The target is the lasso peptide biosynthesis B2 protein from Brevundimonas sp.: MSATPTVPPIPPPALPTRTIIHEPLRGPLWSDAASALAALWHIHSARRGHGLRPYLDLPSPTAVQADVSRTIVAGGRFWSLLPYLPVEGECLVRSALLMRFLHGLGLKADWVFGVRLNPFTAHCWVQVDGVCLNDDVERLVAYTPIMVR

The starting binder is a nanobody of 125 residues: QVQLQESGGGLVQPGGSLRLSCAASGFTIINSIVGWFRQAPGKEREFVAASLVITGSTNYADSVKGRFTISTDNAKNTVYLQMNSLNSGDTAVYYCAAHTLLLDPGGSMEGNTYWGQGTQVTVSS

A model of the two together, with the target as the first chain:
């Protein structure tokens, strides 16, 4: 028996308490190239659309077990690749690119969307099991997660 | 020119219901996070509810969970707040807010924030 009116929606995750962005960079693997190229292609396609929808419609893995340790390590490798990738962007583009990179490696993470109240603004980031892969946790404390993808 | 115009406030008895509306013009709400805030006399403005419109994802202040529902009608470019089981603690000026998502070309979630002028809700004791 799947979802019923008495089953609450899947809540967004708690804010992360750790981040990898201050850790030493991990060197890329040769095998990362295919995933990075596929991620770039997906992001290029999404940017040709309008608004948030093209990013939300990017493919997601349907059956991949989360592997926290491998995902964190892959996040670190992503950081070593990022300066060489022909892409510019803020939180939405960078999070989307990281999610596509992880997906190309068969890995899953949480793409979290949050709001802050003062000022009323929005932000998004990528995390797995309480570890943020692409932002500073001190920045995130002001935000309240409202959606995960 | 961007505007948010609230309506639907008024006087209501405890236990009663009201539905607030917030008509947006000058932008489309589908690419926004929309929210409701309230401010009682002598108090700081507080969060009530928010929605990421495109997905319908919502968040509520603990004090209103189960009693208030935020919703949108994208065809009318309008945000609603259904308020049920009102009590005297809900008396406040209610403000609609929208935060547009800047998705070109930088892909930033940090767009512009717009506020309405507020509508008074009074729950008689």
């Amino acid at each position: 028996m799947s979802a019923t009116p008495t089953v609450p929606p899947i809540p967004p995750p708690a804010l992360p308490t750790r981040t990898i962005i201050h850790e030493p960079l991990r060197g890329p693997l040769w095998s990362d190239a295919a995933s990075a190229l596929a991620a770039l292609w997906h992001i290029h396609s999404a940017r040709r659309g309008h608004g948030l929808r093209p990013y939300l419609d990017l493919p997601s893995p349907t059956a991949v077990q989360a592997d926290v340790s491998r995902t964190i390590v892959a996040g670190g490798r992503f950081w070593s690749l990022l300066p060489y990738l022909p892409v510019e962007g803020e939180c939405l583009v960078r999070s989307a690119l990281l999610m596509r990179f992880l997906h190309g490696l068969g890995l899953k993470a949480d793409w979290v969307f949050g709001v802050r109240l003062n000022p009323f603004t929005a932000h998004c980031w990528v995390q797995v099991d309480g570890v943020c892969l692409n932002d500073d946790v001190e920045r995130l404390v002001a935000y309240t997660p409202i959606m995960v993808r | 020119q961007v505007q948010l115009q609230e309506s639907g406030g008024g006087l209501v008895q405890p236990g009663g219901s009201l539905r607030l509306s917030c008509a947006a013009s000058g932008f489309t709400i589908i690419n926004s996070i929309v929210g409701w805030f309230r401010q009682a006399p002598g108090k700081e403005r507080e969060f009530v509810a928010a929605s990421l419109v495109i997905t319908g994802s919502t968040n509520y202040a603990d004090s209103v969970k189960g009693r208030f529902t935020i919703s949108t009608d994208n065809a009318k470019n309008t945000v609603y707040l259904q308020m049920n089981s009102l009590n005297s603690g809900d008396t406040a000026v209610y403000y609609c807010a929208a935060h547009t998502l800047l998705l070109d070309p930088g892909g930033s979630m940090e767009g512009n924030t717009y506020w309405g002028q507020g509508t008074q809700v009074t729950v008689s004791s």

Both chains are numbered sequentially, without an antibody scheme. The site is largely hydrophobic. The nanobody's CDR1 loop meets the backbone of target Leu52, CDR2 lies against target Phe113, Ile146 and Met147, and CDR3 covers target Cys91, Leu92 and Ala122. Nearby, a target loop presents Leu117 and Phe120 to the nanobody's framework.

All structures and binding effects here are inferred by computation, not observed in experiments. Each variant mutates the parent, meaning the best binder so far.

## Variant 1: CDR1 and CDR3

Asn31Asp + Ile33Val + Gly106Arg ranks about level with the parent and is not kept. Asp31 preserves the hydrogen bond to the backbone of target Leu52, and the smaller Val33 touches the same residues as Ile33. Arg106 gives up glycine's backbone hydrogen bond with target Glu90, a loss that is either unimportant or offset elsewhere.

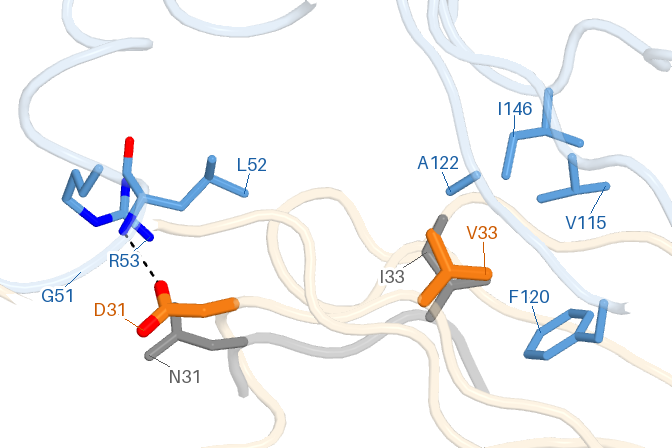
Ile33Val and Asn31Asp near target Leu52, Phe120 and Ala122, with old side chains gray, new ones orange and target residues blue. Only one of the repeated predictions is pictured each time, with dashes for its possible hydrogen bonds; the text follows the consensus of the predictions, so the two can differ.

## Variant 2: positions 31, 101 and 109

Asn31Asp + Leu101Phe + Met109Pro ranks higher and becomes the parent. Met109 had occupied the hydrophobic patch around target Cys91, Leu92, Phe113 and Ala122, which Leu101 only grazed. Now Phe101 covers those residues and target Leu52, while Pro109 is almost out of contact. Asp31 keeps its backbone hydrogen bond. An aromatic ring may fill the patch better than flexible methionine, though no mutation can be credited alone.

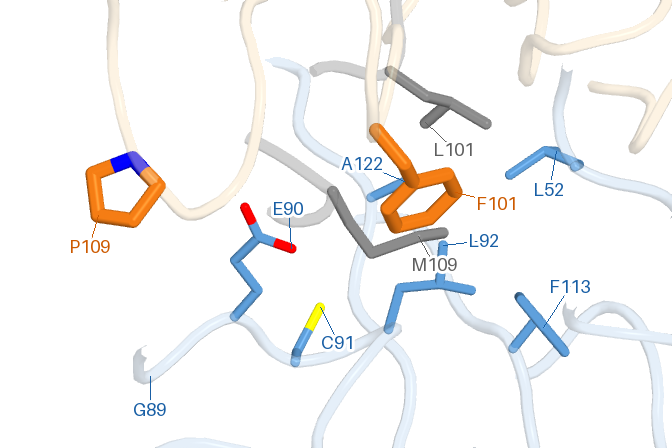
Leu101Phe and Met109Pro beside target Cys91, Leu92, Phe113 and Ala122.

## Variant 3: glycine, leucine and arginine

Asp31Gly + Phe101Leu + Pro109Arg is expected to hurt badly. No reliable bound structure emerges, so the new contacts are unknown. Plausibly, having neither Phe101 nor Met109 leaves the target's hydrophobic patch underfilled, while glycine loosens CDR1.

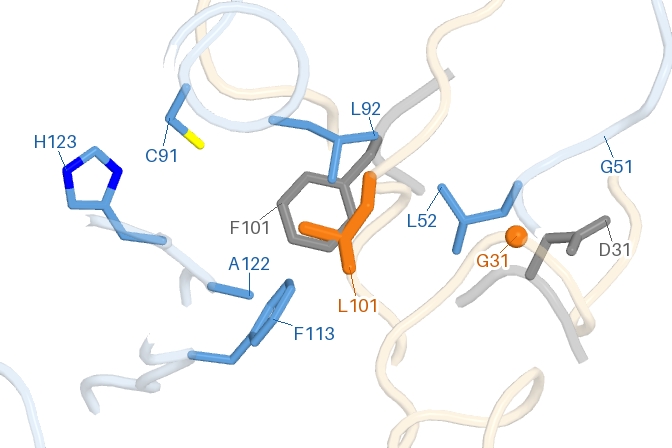
Phe101Leu and Asp31Gly with target Gly51, Leu52, Leu92 and Phe113.

## Variant 4: all three loops

Ile30Pro + Asn59Tyr + Ala98Ile ranks lower. Tyr59 retains asparagine's contact with target Ile146 and also reaches target Thr144, while positions 30 and 98 have little or no contact before or after. Binder Phe101 loses touch with target Leu92, hinting at an indirect effect on loop shape.

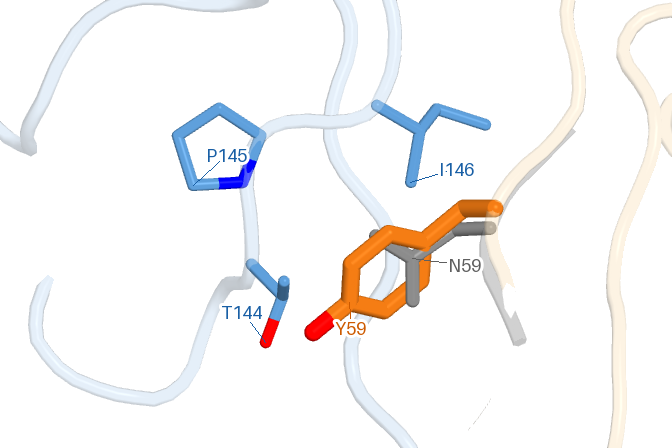
Asn59Tyr next to target Thr144, Pro145 and Ile146.

## Variant 5: positions 58, 101 and 102

With Thr58Asn + Phe101Tyr + Leu102Tyr, the design ranks lower. The nanobody shifts, and Tyr101 holds only Leu52 and Leu92 of the target patch. Position 102 trades target Tyr55 and Leu92 for His50, and position 58 loses a marginal contact. Burying a hydroxyl at 101 may be costly, although the extra bulk at 102 could also be responsible.

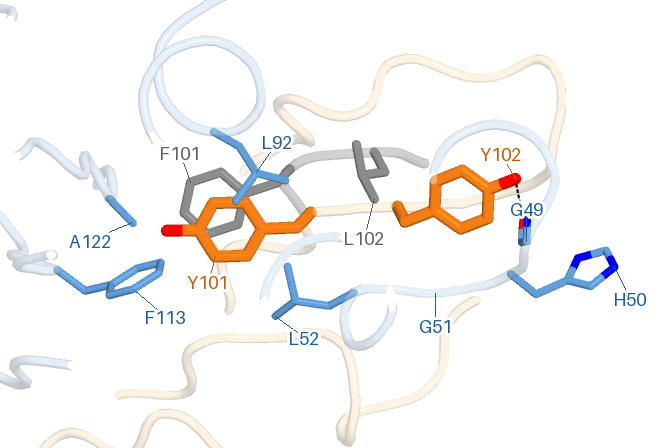
Phe101Tyr and Leu102Tyr among target His50, Leu52, Leu92 and Phe113.

## Variant 6: positions 52, 98 and 102

Leu52Ser + Ala98Thr + Leu102Glu ranks far lower. Binder Ser52 still meets target Met147 but no longer reaches target Phe113, and Glu102 abandons leucine's packing against target Tyr55 and Leu92. Position 98 stays peripheral. New hydrogen bonds form elsewhere, but apparently cannot make up for replacing two hydrophobic side chains with polar ones.

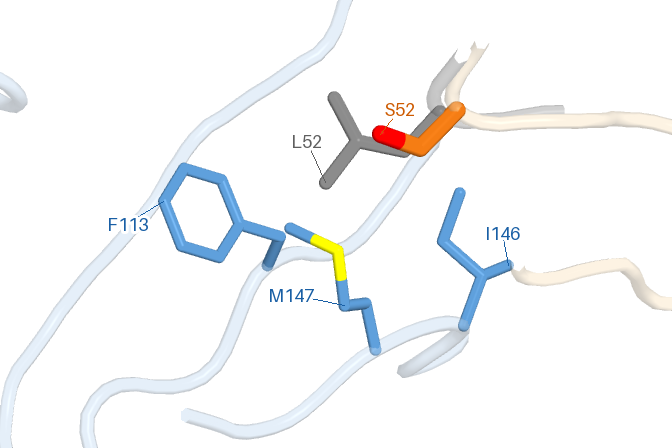
Leu52Ser facing target Phe113, Ile146 and Met147.

## Variant 7: position 54

Ile54Glu leaves the ranking essentially unchanged, so the parent stays. Like isoleucine, glutamate rests against target Arg53 and Leu56, and it adds a salt bridge to that arginine. The attraction may only repay the cost of taking water away from the charges.

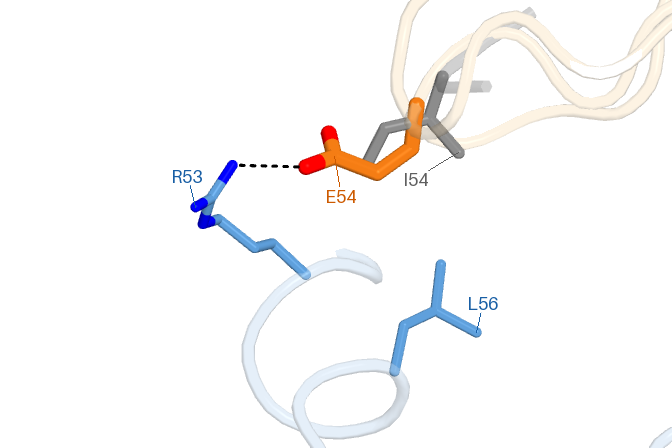
Ile54Glu alongside target Arg53 and Leu56.

## Variant 8: position 99

His99Phe is expected to help and is carried forward. Both rings lie against target Thr121 and Ala122, so the likely advantage is phenylalanine's less polar surface in the same place. Binder Leu103 also gains contact with target Leu92, while binder Ile33 loses target Ile146.

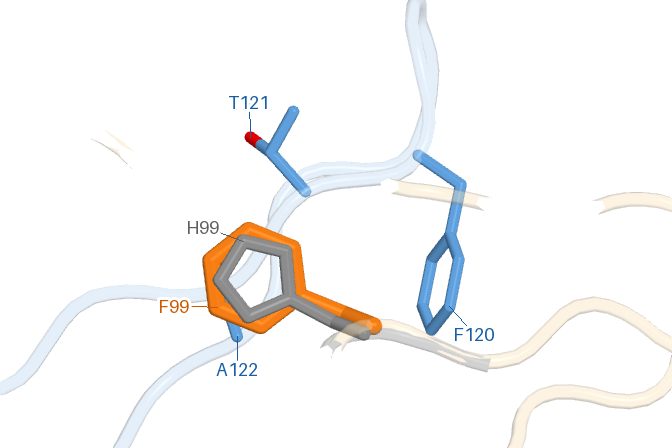
His99Phe by target Phe120, Thr121 and Ala122.

## Variant 9: along CDR3

Phe101Leu + Leu103Pro + Pro109Glu ranks much lower. The binding position shifts, and Leu101 retains only target Leu52 and Phe113 from the ring's broad footprint. Pro103 keeps target Tyr55 but loses Gly51 and Leu92, and position 109 remains marginal. This again suggests that the patch needs a large occupant, though the other mutations may contribute.

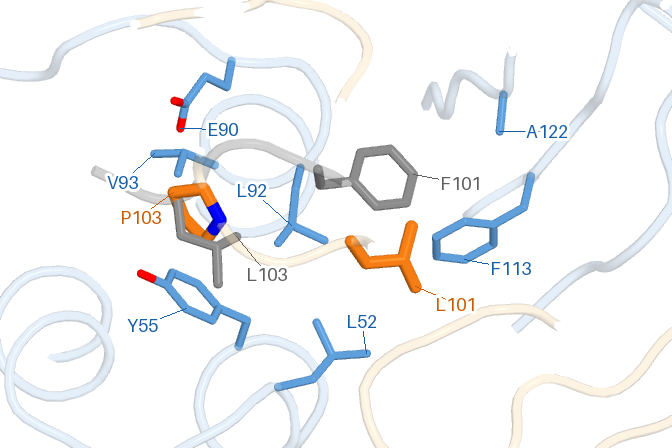
Phe101Leu and Leu103Pro near target Leu52, Tyr55, Leu92 and Phe113.

## Variant 10: positions 33, 57 and 103

Ile33Val + Ser57Asn + Leu103Ala ranks higher, giving a new parent. Val33 still touches target Ala122. Asn57 keeps serine's contact with target Met147 and adds a hydrogen bond to the backbone of target Ile146. Ala103 leaves the interface, and its neighbor Leu102 takes over target Tyr55 and Leu92. The gain could come from the hydrogen bond, the repacking or the mutations together.

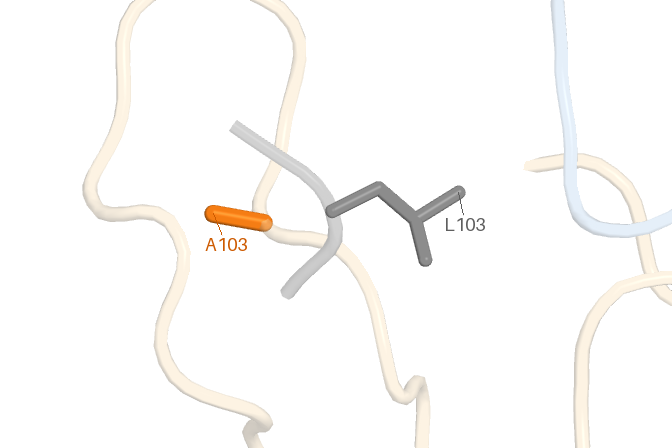
Leu103Ala, with the old binder overlaid on the new pose and no target residue near enough to draw.

## Variant 11: positions 33, 59 and 109

Val33Asn + Asn59Trp + Pro109Gly is expected to hurt severely. The complex cannot be modelled with confidence, leaving the cause open. Position 33 turns polar where valine met target Ala122, tryptophan may crowd target Ile146, and glycine could make CDR3 floppier.

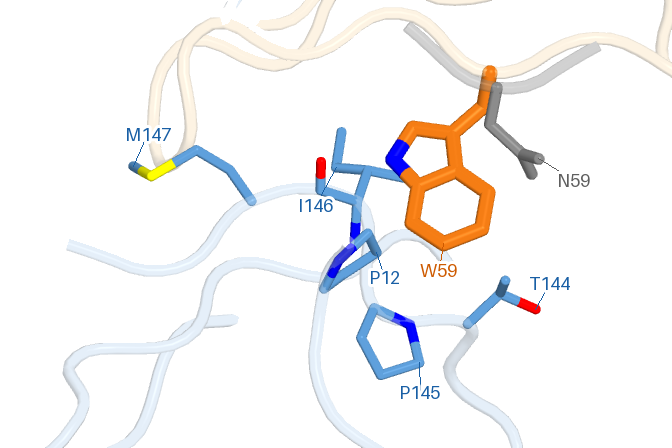
Asn59Trp overlaid on the parent's pose, near target Thr144, Ile146 and Met147.

## Variant 12: positions 34, 99 and 102

Val34Ile + Phe99Leu + Leu102Thr ranks far lower, with no dependable placement on the target. Val34 hardly met the target, but Phe99 covered target Thr121 and Ala122, and Leu102 sat among target Gly51, Leu52, Tyr55 and Leu92. Shrinking both of these side chains probably removes useful packing.

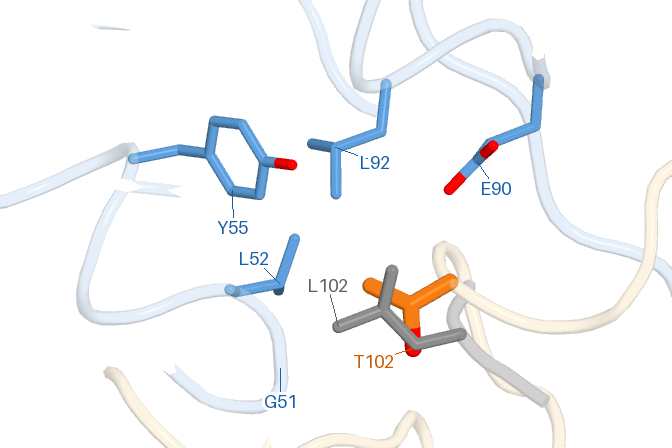
Leu102Thr with target Gly51, Leu52, Tyr55 and Leu92.

## Variant 13: positions 31, 56 and 113

The ranking drops steeply with Asp31Val + Gly56Tyr + Thr113Ile, and the bound arrangement is uncertain. In the parent, Asp31 and Thr113 hydrogen bond to the target backbone at Leu52 and Phe120, respectively. Nonpolar side chains cannot make such bonds. Gly56 had no lasting contact, but replacing it might distort CDR2.

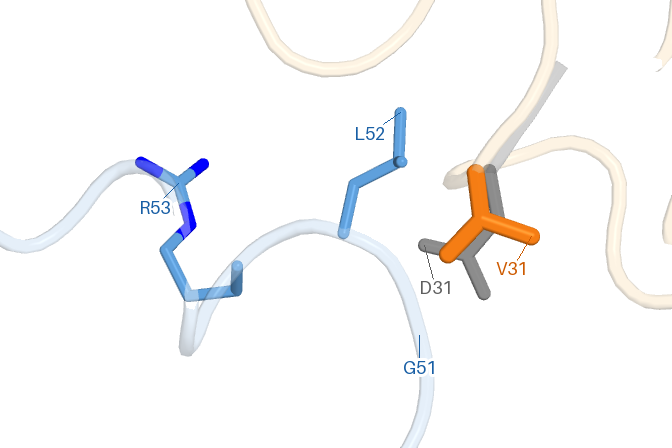
Asp31Val overlaid on the parent's pose, beside target Gly51, Leu52 and Arg53.

## Variant 14: position 52

Leu52His alone ranks far lower. The binder's leucine had nestled against target Phe113 and Met147, and with histidine no convincing complex is predicted. Together with the serine in variant 6, this suggests that the spot tolerates polar side chains poorly.

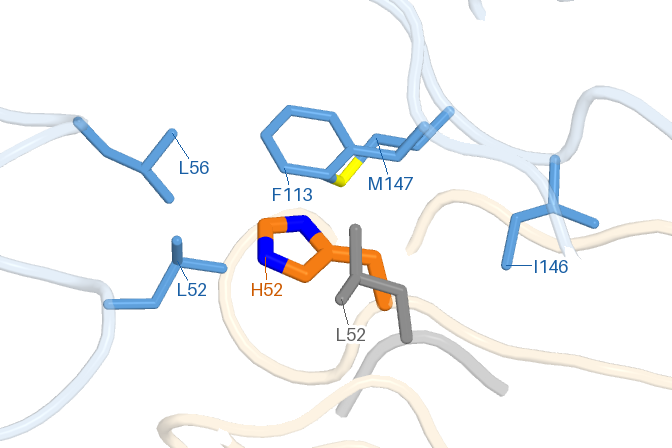
Binder Leu52His near target Leu56, Phe113 and Met147.

## Variant 15: positions 35, 55 and 113

Gly35Ser + Thr55Pro + Thr113Tyr is expected to hurt greatly. Ser35 gains packing against target Phe120 and Pro55 keeps target Met147, but Tyr113 loses threonine's hydrogen bond and most of its contact with target Phe120. The nanobody moves, perhaps because tyrosine cannot fit where threonine did.

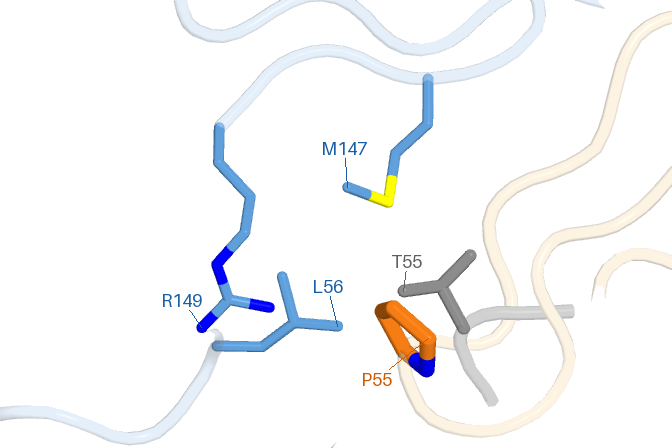
Thr55Pro next to target Leu56, Met147 and Arg149.

## Variant 16: position 98

Ala98Thr ranks lower. Either residue only brushes target Phe120, so direct contacts do not explain the result. Variants 4 and 6 also put a branched side chain here and fell behind, which may mean that the base of CDR3 has little room.

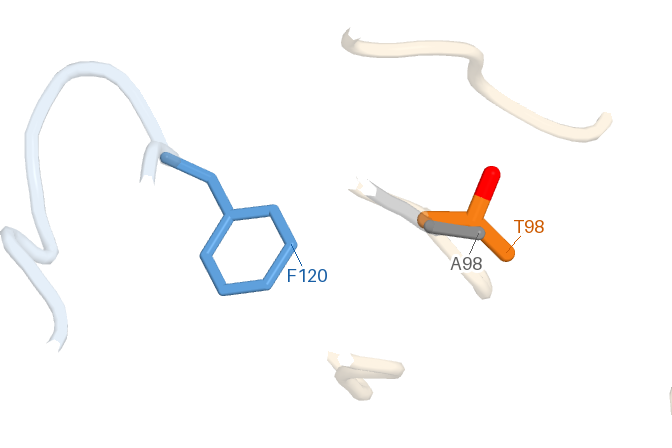
Ala98Thr near target Phe120.

## Variant 17: position 99 again

Phe99His, a return to the starting residue, ranks lower. Histidine keeps the packing against target Thr121 and Ala122 and even hydrogen bonds to the latter's backbone, while binder Thr55 loses target Met147. As in variant 8, the nonpolar ring is favored, perhaps because the bond does not repay the cost of burying histidine.

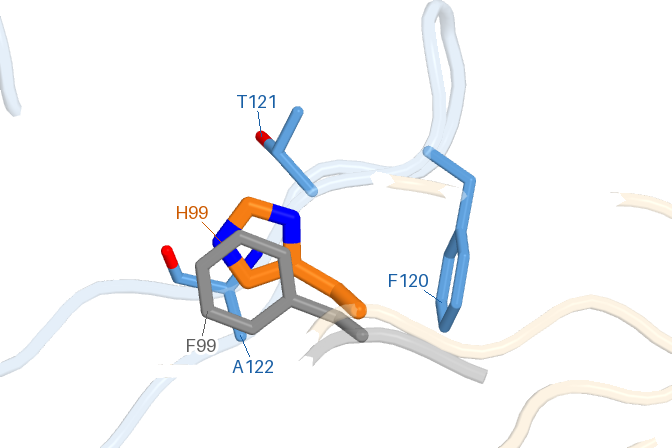
Phe99His beside target Phe120, Thr121 and Ala122.

## The resulting design

Variant 10 is the best overall and ranks far higher than the start. It carries Asn31Asp + Ile33Val + Ser57Asn + His99Phe + Leu101Phe + Leu103Ala + Met109Pro, and its interface is confidently predicted.

Its sequence is: QVQLQESGGGLVQPGGSLRLSCAASGFTIIDSVVGWFRQAPGKEREFVAASLVITGNTNYADSVKGRFTISTDNAKNTVYLQMNSLNSGDTAVYYCAAFTFLADPGGSPEGNTYWGQGTQVTVSS

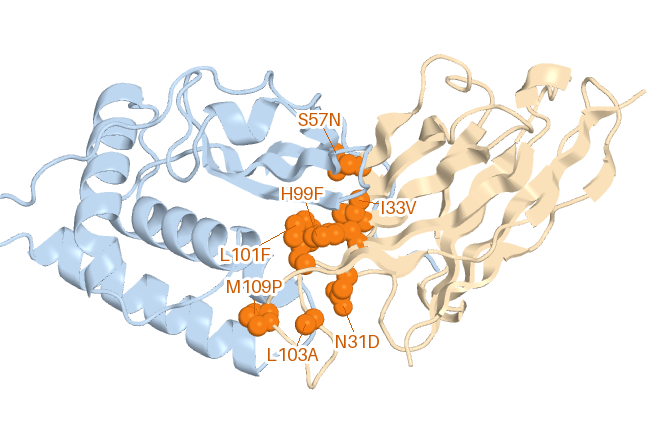
The final complex, with the target pale blue, the binder pale orange and side chains that differ from the start as orange spheres.

The predictions favor a hydrophobic center. Binder Phe101 fills the patch around target Cys91, Leu92 and Phe113, flanked by binder Phe99 on target Thr121 and Ala122 and binder Leu102 on target Tyr55. Binder Leu52 covers target Phe113 and Met147. Single mutations support leucine at 52 and phenylalanine at 99, whereas the case for 101 and 102 rests on combined changes.

Around that center, the favored design uses short polar side chains at binder positions 31, 57 and 113, which hydrogen bond to the target backbone. Its framework aromatics, Phe37, Phe47 and Trp115, cover the target loop bearing Leu117 and Phe120.

The predictions argue against polar residues at binder positions 52 and 99 and branched ones at 98. More tentatively, they disfavor smaller or more polar residues at 101 and 102, and bulky replacements for Thr113. An added salt bridge or hydrogen bond does not by itself ensure better predicted binding when it replaces a well-fitted hydrophobic side chain.